# Exploring a nanobody interface with a thioesterase family protein

The target, a thioesterase family protein: METFTCTVPVRFSDLDAAGVVNNAVYATYLEEARVAFAREVVGIDGHDEFPFFVVSLDLEYHAPIRELADVTVAVTVQHVGETSFTLAYELTVDDHLVAEAETVQVAVDFETGEKRPVPEEWRARLG

The starting nanobody, numbered sequentially along its chain: EVQLVESGGGVVQPGGSLRLSCVASRIVPSLPLIAWYRQTPGNQRDWLATISLNSGTIYADSVKGRFTVSRDNAKNTVYLQMNSLRPEDTALYYCRDILNDYWGQGTLVTVSS

Here is the predicted structure of the unmutated complex.
């Protein structure tokens, strides 16, 4: 599986009163990386729909982020199922691992609300 | 075994509002992908709305603007807020776990003049 890498900036508003990134904000970094992955790996532009809902998030924190820096997110496709796919994430700051995560996305037909097979254009690009 | 349980149904006048709730019958880690449906006798269930774990939502055109689906993760509960109710909204309302294909038994909403 090929690894996609992007950077996500830490914003001043991400830091809590103790001067560290709030744990809840890490999920936002994953979302930004997922959007970048869709754009660059699948070829979905900013106006196309992302026909998936996130149904699982597992996040493991390794180190705090205490500064306004860029978070490097390495994204790998772990598994492509019939109606879902799994992404694995490694988050680093200055080459130090700060978090690891997995998300599961389920394809949904946005006209019927029903679960559906992973769209063919996605399946072709996810591997 | 896990079942879904709807509540909040009842009798309301036209123009009124109700909030339905959907919970699991036992403690579960989450309700990751929940949809609401309604059904009148002799008809297929009509999809209304779907909400994901991270609060992504989609709505059927028939209820867009009047119904809002939401969730409270602390209570592991999904809600359907129904506003501007009409007699044609009278139905048995179900929630469904899309991932596991679990249904509740439904809660009756009656809108009568």
């Amino acid at each position: 599986m090929e690894t996609f890498t992007c950077t996500v900036p830490v914003r001043f508003s991400d830091l809590d009163a103790a001067g560290v990134v709030n744990n809840a904000v890490y999920a936002t970094y994953l979302e930004e990386a997922r959007v970048a992955f869709a754009r660059e790996v699948v070829g979905i532009d900013g106006h196309d729909e992302f026909p998936f809902f996130v149904v699982s998030l597992d996040l493991e924190y390794h180190a705090p982020i205490r500064e306004l820096a860029d978070v490097t997110v390495a994204v790998t496709v772990q598994h492509v199922g019939e109606t879902s796919f799994t992404l694995a994430y490694e988050l680093t700051v200055d080459d130090h691992l700060v978090a690891e995560a997995e998300t599961v996305q389920v394809a949904v037909d946005f006209e019927t609300g029903e679960k559906r097979p992973v769209p063919e254009e996605w399946r072709a690009r996810l591997g | 075994e896990v079942q879904l349980v709807e509540s909040g149904g009842g009798v309301v006048q036209p123009g009124g509002s109700l909030r339905l709730s959907c919970v699991a019958s036992r403690i579960v880690p989450s309700l990751p992908l929940i949809a609401w449906y309604r059904q009148t006798p002799g008809n297929q269930r009509d999809w209304l709305a779907t909400i994901s774990l991270n609060s992504g939502t989609i709505y059927a055109d028939s209820v867009k603007g009047r119904f809002t689906v939401s969730r409270d993760n602390a209570k592991n509960t999904v809600y359907l807020q129904m506003n501007s109710l009409r007699p044609e909204d009278t139905a048995l309302y179900y929630c469904r776990d899309i991932l596991n294909d679990y249904w509740g038994q439904g809660t009756l909403v009656t809108v009568s003049s």

All structures and binding effects described here are computed predictions rather than laboratory measurements.

## The CDR loops and the target's strands

Q: The binder's Leu33 (CDR1) rests on target Phe53 and Val55, while its Gly56 (CDR2) grazes that phenylalanine. Is L33R with G56A harmful or helpful to the complex?

A: Very harmful, by prediction. No reliable bound arrangement emerges, possibly because arginine brings a charge onto a hydrophobic patch.

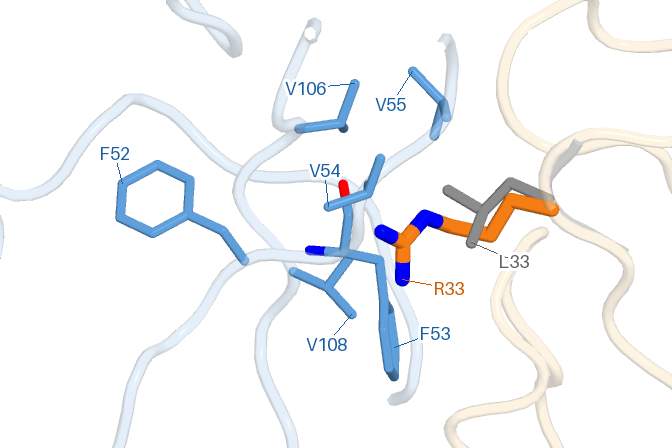
L33R overlaid on the parent's pose near target Phe53 and Val55, with the old side chain gray, the new one orange and target residues blue. The close-ups each come from a single predicted structure, whose polar contacts are dashed; the text goes by what most predictions agree on, which may be fewer bonds.

Q: Binder Ile58 (CDR2) touches target Phe53 and Phe110, and binder Leu99 (CDR3) touches target Val55 and Val106. If the binder carried I58L and L99I, would binding get stronger?

A: No, predicted binding stays about the same. Both replacements keep their partners, as suits swaps between similar hydrophobic residues. Neither is carried forward.

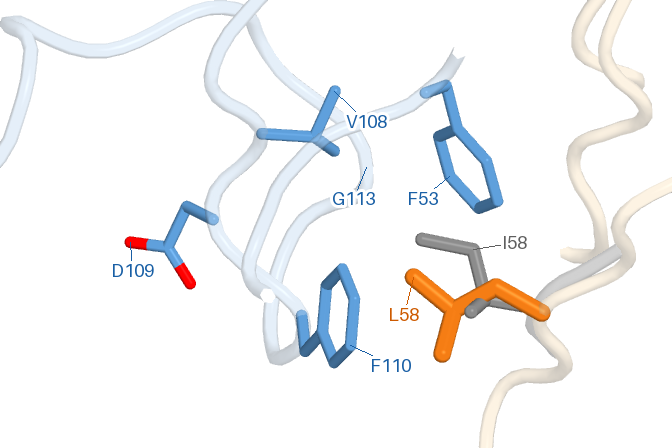
I58L beside target Phe53 and Phe110.

Q: Binder Asn54 (CDR2) lies against target Val54, and binder Ile98 (CDR3) against target Lys115. Does N54L with I98V improve, impair or maintain binding?

A: It likely improves it, and this mutant becomes the parent. Leu54 still meets target Val54, while Val98 only brushes target Gly113 and Lys115. Leucine may suit its nonpolar neighbor better, though either replacement could be responsible.

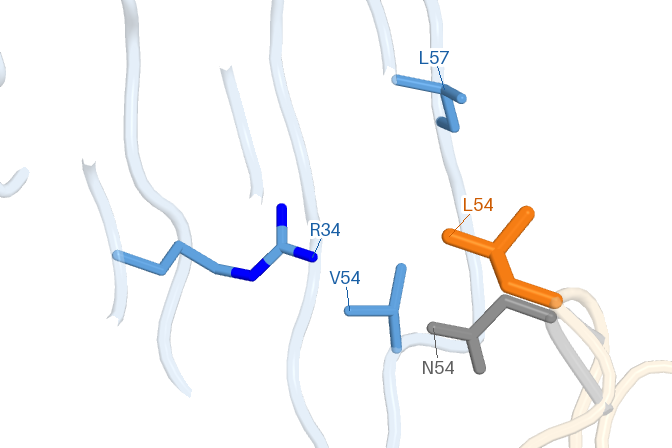
N54L near target Arg34, Val54 and Leu57.

Q: In CDR1, Pro32 touches target Val55, and Leu33 covers target Phe53 and Val55. Should we expect P32I with L33K to keep, gain or lose binding?

A: It is likely to lose a great deal. The binder finds no convincing placement, again suggesting that a positive charge at position 33 suits this patch poorly.

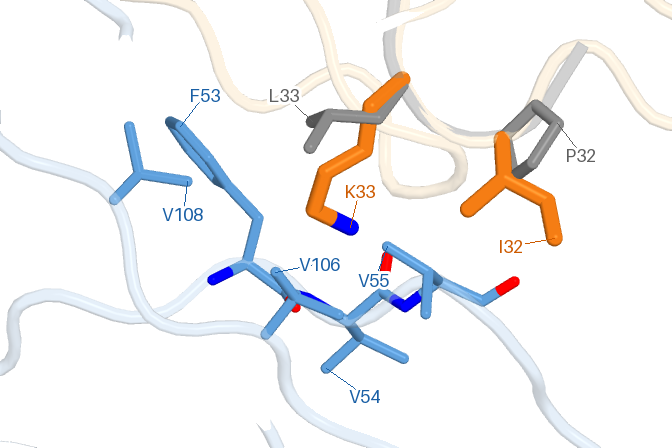
P32I and L33K overlaid on the parent's pose near target Phe53 and Val55.

Q: Binder Leu53 (CDR2) contacts target Val55 and Ser56. Binder Leu99 sits on target Val55 and Val106, with a backbone hydrogen bond to target Lys115. Would L53M with L99P be a step backward?

A: Yes, modelled binding worsens sharply. Met53 loses target Val55, and Pro99 loses target Val106. Thinner hydrophobic coverage apparently outweighs a new hydrogen bond from binder Tyr37 to the target's Gly113 backbone and a contact between binder Thr50 and target Phe53.

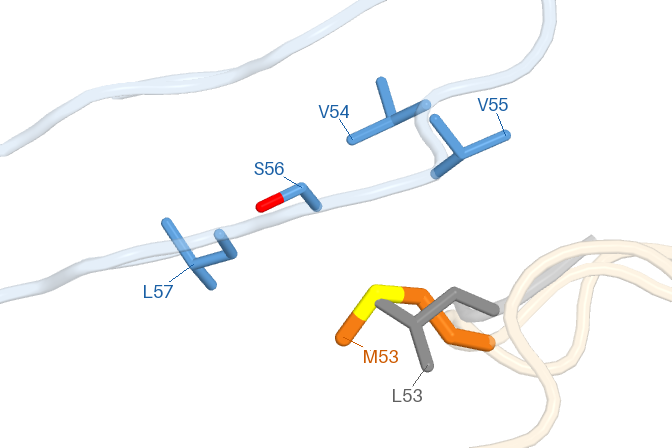
L53M beside target Val55 and Ser56.

## CDR2 and CDR3 around target Phe53 and Val55

Q: Binder Ser52 (CDR2) leans on target Phe53, which binder Gly56 hardly reaches. Is S52N with G56A harmful or helpful?

A: It is predicted to help, and both replacements join the parent. Asn52 keeps the ring contact and hydrogen-bonds to the target's Val54 backbone, while Ala56 settles against the ring. Binder Trp47, Thr50 and Leu53 gain contacts too, although Tyr37 loses its hydrogen bond to target Glu114. The new backbone bond and snugger packing may both contribute.

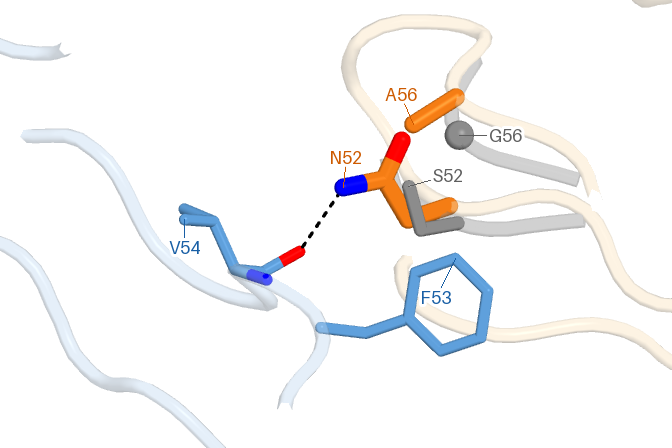
S52N and G56A beside target Phe53 and Val54.

Q: Binder Ile58 spans target Phe53 and Phe110, and binder Val98 skims target Gly113 and Lys115. With I58V and V98D, would binding get stronger?

A: No, it is expected to weaken greatly. Both positions keep their contacts, but binder Leu99 loses target Val106. Aspartate forms no salt bridge with the nearby lysine and may unsettle CDR3, though the contacts explain the drop only partly.

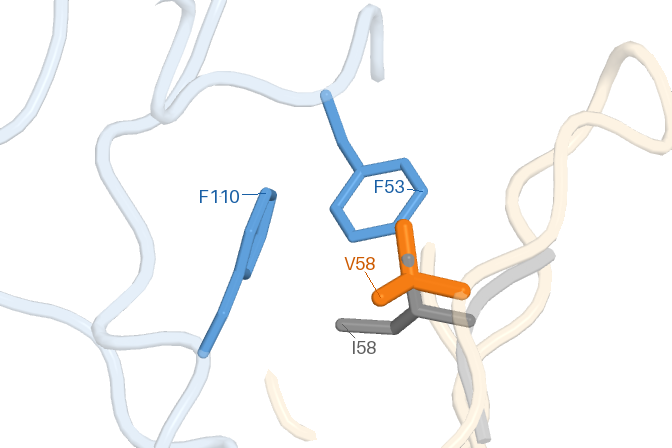
I58V beside target Phe53 and Phe110.

Q: Binder Leu54 touches target Val54, and binder Leu99 covers target Val55 and Val106. What is your estimate for L54I with L99A: improved, impaired or maintained binding?

A: Likely much impaired. Ile54 makes no lasting contact, and Ala99 retains only the backbone bond to target Lys115. Binder Tyr37 regains its bond to target Glu114, which seems too little to offset the lost hydrophobic packing.

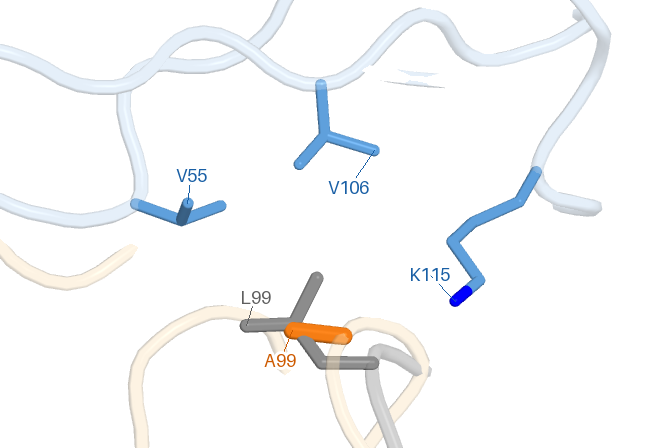
L99A near target Val55, Val106 and Lys115.

Q: Binder Asn52 touches target Phe53 and bonds to the target's Val54 backbone, while binder Leu99 engages target Val55, Val106 and Lys115. Would N52K with L99I keep, gain or lose binding?

A: A heavy loss is likely, with no dependable bound structure. Since L99I is tolerated in an earlier mutant, suspicion falls on lysine, which is long, charged and lacks asparagine's amide.

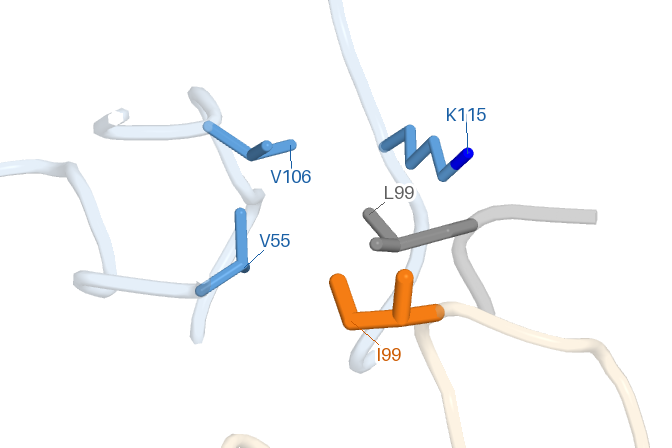
L99I near target Val55, Val106 and Lys115.

## The target's loops and neighboring strands

Q: Binder Ile58 lies against target Phe53 and Phe110. Would I58K be a step backward?

A: No, it is a predicted step forward and gives the new parent. Lys58 keeps both aromatic contacts and adds a salt bridge to Glu49 in a target loop. Its hydrocarbon stem probably stands in for isoleucine while its charged tip reaches the acid.

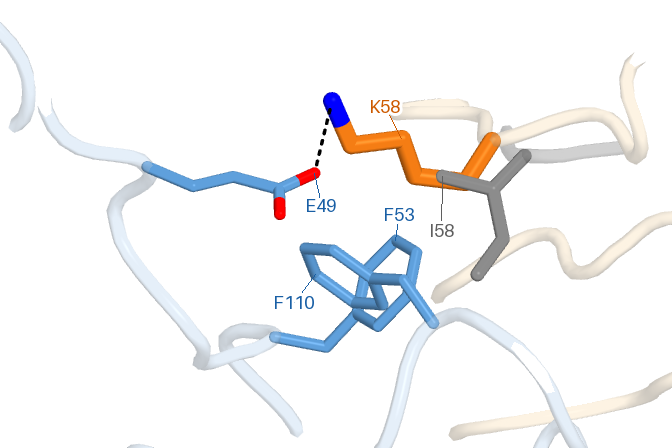
I58K with target Glu49, Phe53 and Phe110.

Q: Binder Leu53 now rests on target Val54 and Val55, and binder Leu99 on target Val55 and Val106. Is L53M with L99A harmful or helpful?

A: Harmful, as modelled. Met53 touches target Val55 and Ser56 but leaves Val54, while Ala99 keeps only its backbone bond to target Lys115. Alanine again looks too short to reach the valines.

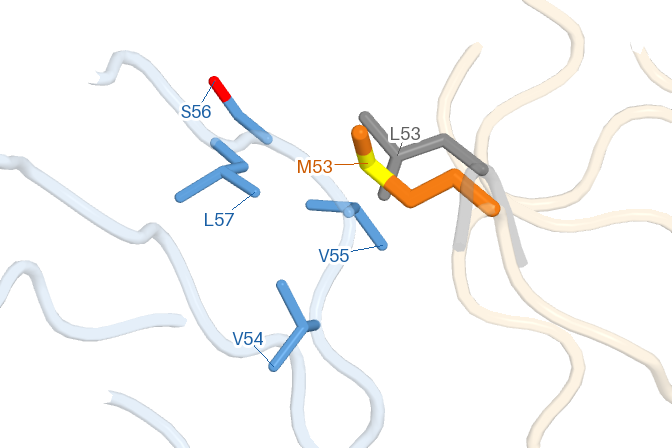
L53M alongside target Val54, Val55 and Ser56.

Q: Binder Asn52 engages target Phe53 and the Val54 backbone, and binder Lys58 meets target Glu49, Phe53 and Phe110. If the binder carried N52W and K58M, would it bind more strongly?

A: No, predicted binding is far weaker, and no trustworthy complex emerges. Tryptophan may be too bulky here, and methionine cannot form the salt bridge.

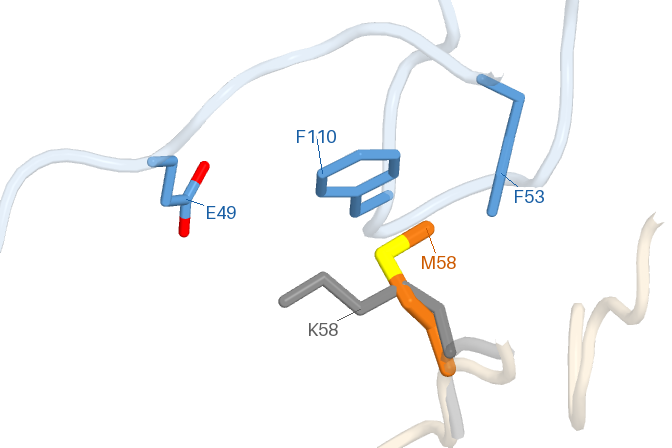
K58M with target Glu49, Phe53 and Phe110.

Q: Binder Ala56 touches target Phe53, and binder Arg96 (CDR3) forms a salt bridge with target Glu114. Does A56P with R96L improve, impair or maintain binding?

A: It likely impairs it severely. Leu96 has no stable partner, and Pro56 only grazes the ring. Binder Leu54 and Ser55 gain contacts while Pro32, Asn52 and Leu53 lose some, suggesting a shifted fit on top of the broken salt bridge.

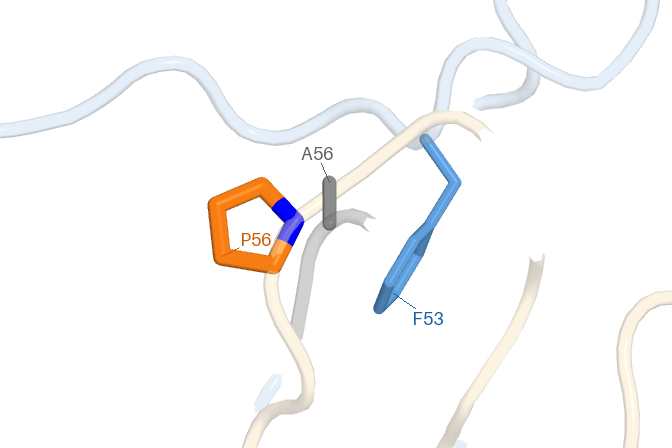
A56P beside target Phe53.

Q: Binder Leu33 covers target Phe53 and Val55, while binder Lys58 reaches target Glu49, Phe53 and Phe110. Is L33V with K58T expected to keep, gain or lose binding?

A: It is likely to lose badly, with no credible docking arrangement. Both shorter side chains may fall short of their partners, and threonine offers no charge for target Glu49.

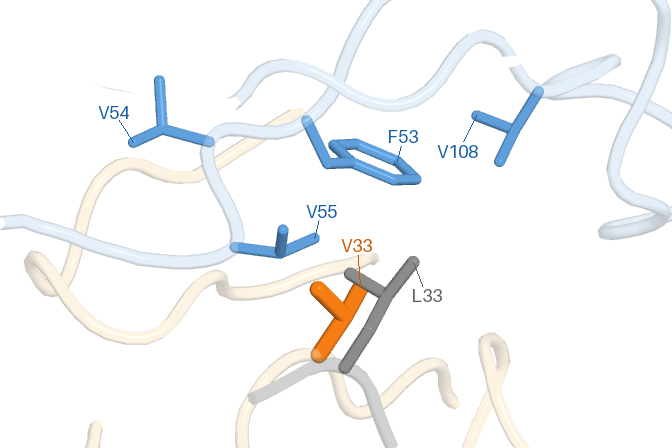
L33V overlaid on the parent's pose near target Phe53 and Val55.

Q: Binder Thr50 (CDR2) touches target Phe53, and binder Leu53 lies along target Val54 and Val55. Would T50V with L53K set the binder back?

A: Yes, computed binding worsens greatly. Val50 preserves the ring contact, but Lys53 merely brushes target Val54. Lost packing, with no salt bridge in return, is the probable cause.

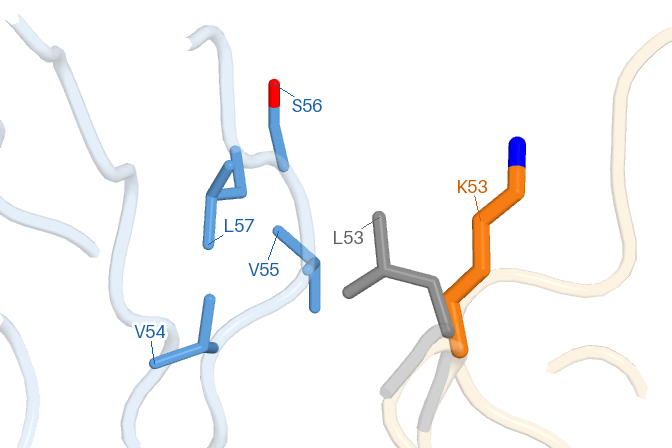
L53K alongside target Val54, Val55 and Ser56.

Q: Binder Asn52 contacts target Phe53 and bonds to the target's Val54 backbone, while binder Val98 lightly touches target Gly113 and Lys115. Is N52A with V98L harmful or helpful?

A: It is predicted to be very harmful. Ala52 keeps the ring contact but loses the hydrogen bond, and Leu98 settles against target Phe110 and Gly113. Binder Tyr37 also loses its bond to the target's Thr112 backbone, and binder Leu53 leaves target Val54. These losses seem to outweigh the added packing.

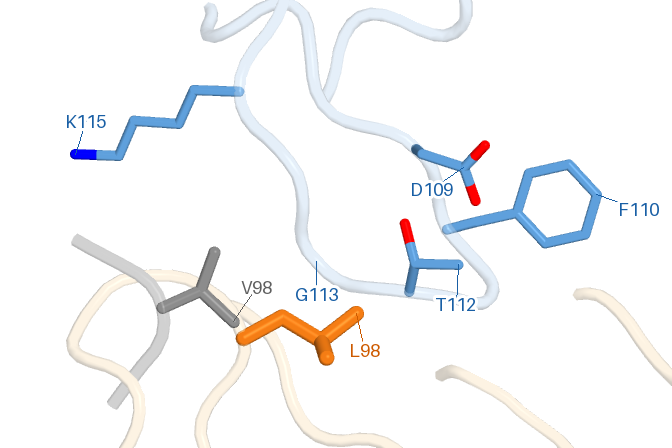
V98L near target Phe110, Gly113 and Lys115.

## The whole interface

The best design carries S52N, N54L, G56A, I58K and I98V, and is predicted to bind far better than the starting nanobody, with a confidently modelled interface.

Its sequence: EVQLVESGGGVVQPGGSLRLSCVASRIVPSLPLIAWYRQTPGNQRDWLATINLLSATKYADSVKGRFTVSRDNAKNTVYLQMNSLRPEDTALYYCRDVLNDYWGQGTLVTVSS

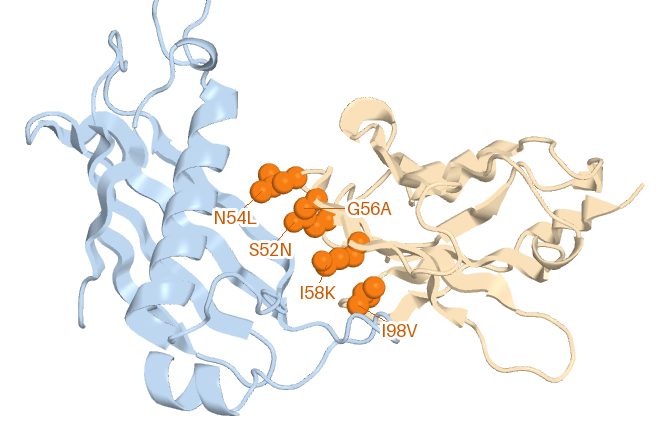
The final complex, with the target pale blue, the binder pale orange and side chains that differ from the start as orange spheres.

The predictions favor hydrophobic coverage of the target's strand residues Phe53, Val54, Val55 and Val106. The binder supplies it with leucines at 33, 53, 54 and 99, supported by Pro32, Thr50 and a small Ala56. Its framework Trp47 lies along the target loop from Phe110 to Gly113, where binder Tyr37 adds a hydrogen bond.

They also favor polar side chains that have a partner: binder Asn52 with the target's Val54 backbone, binder Lys58 with target Glu49, and binder Arg96 with target Glu114. Only I58K is tested alone, so the other preferences are inferred from paired replacements and contacts.

On that evidence, the changes to avoid in the binder are positive charges at 33 or 53, shorter side chains at 33 or 99, methionine at 53, aspartate at 98, bulky residues or alanine at 52, and anything that removes either salt bridge.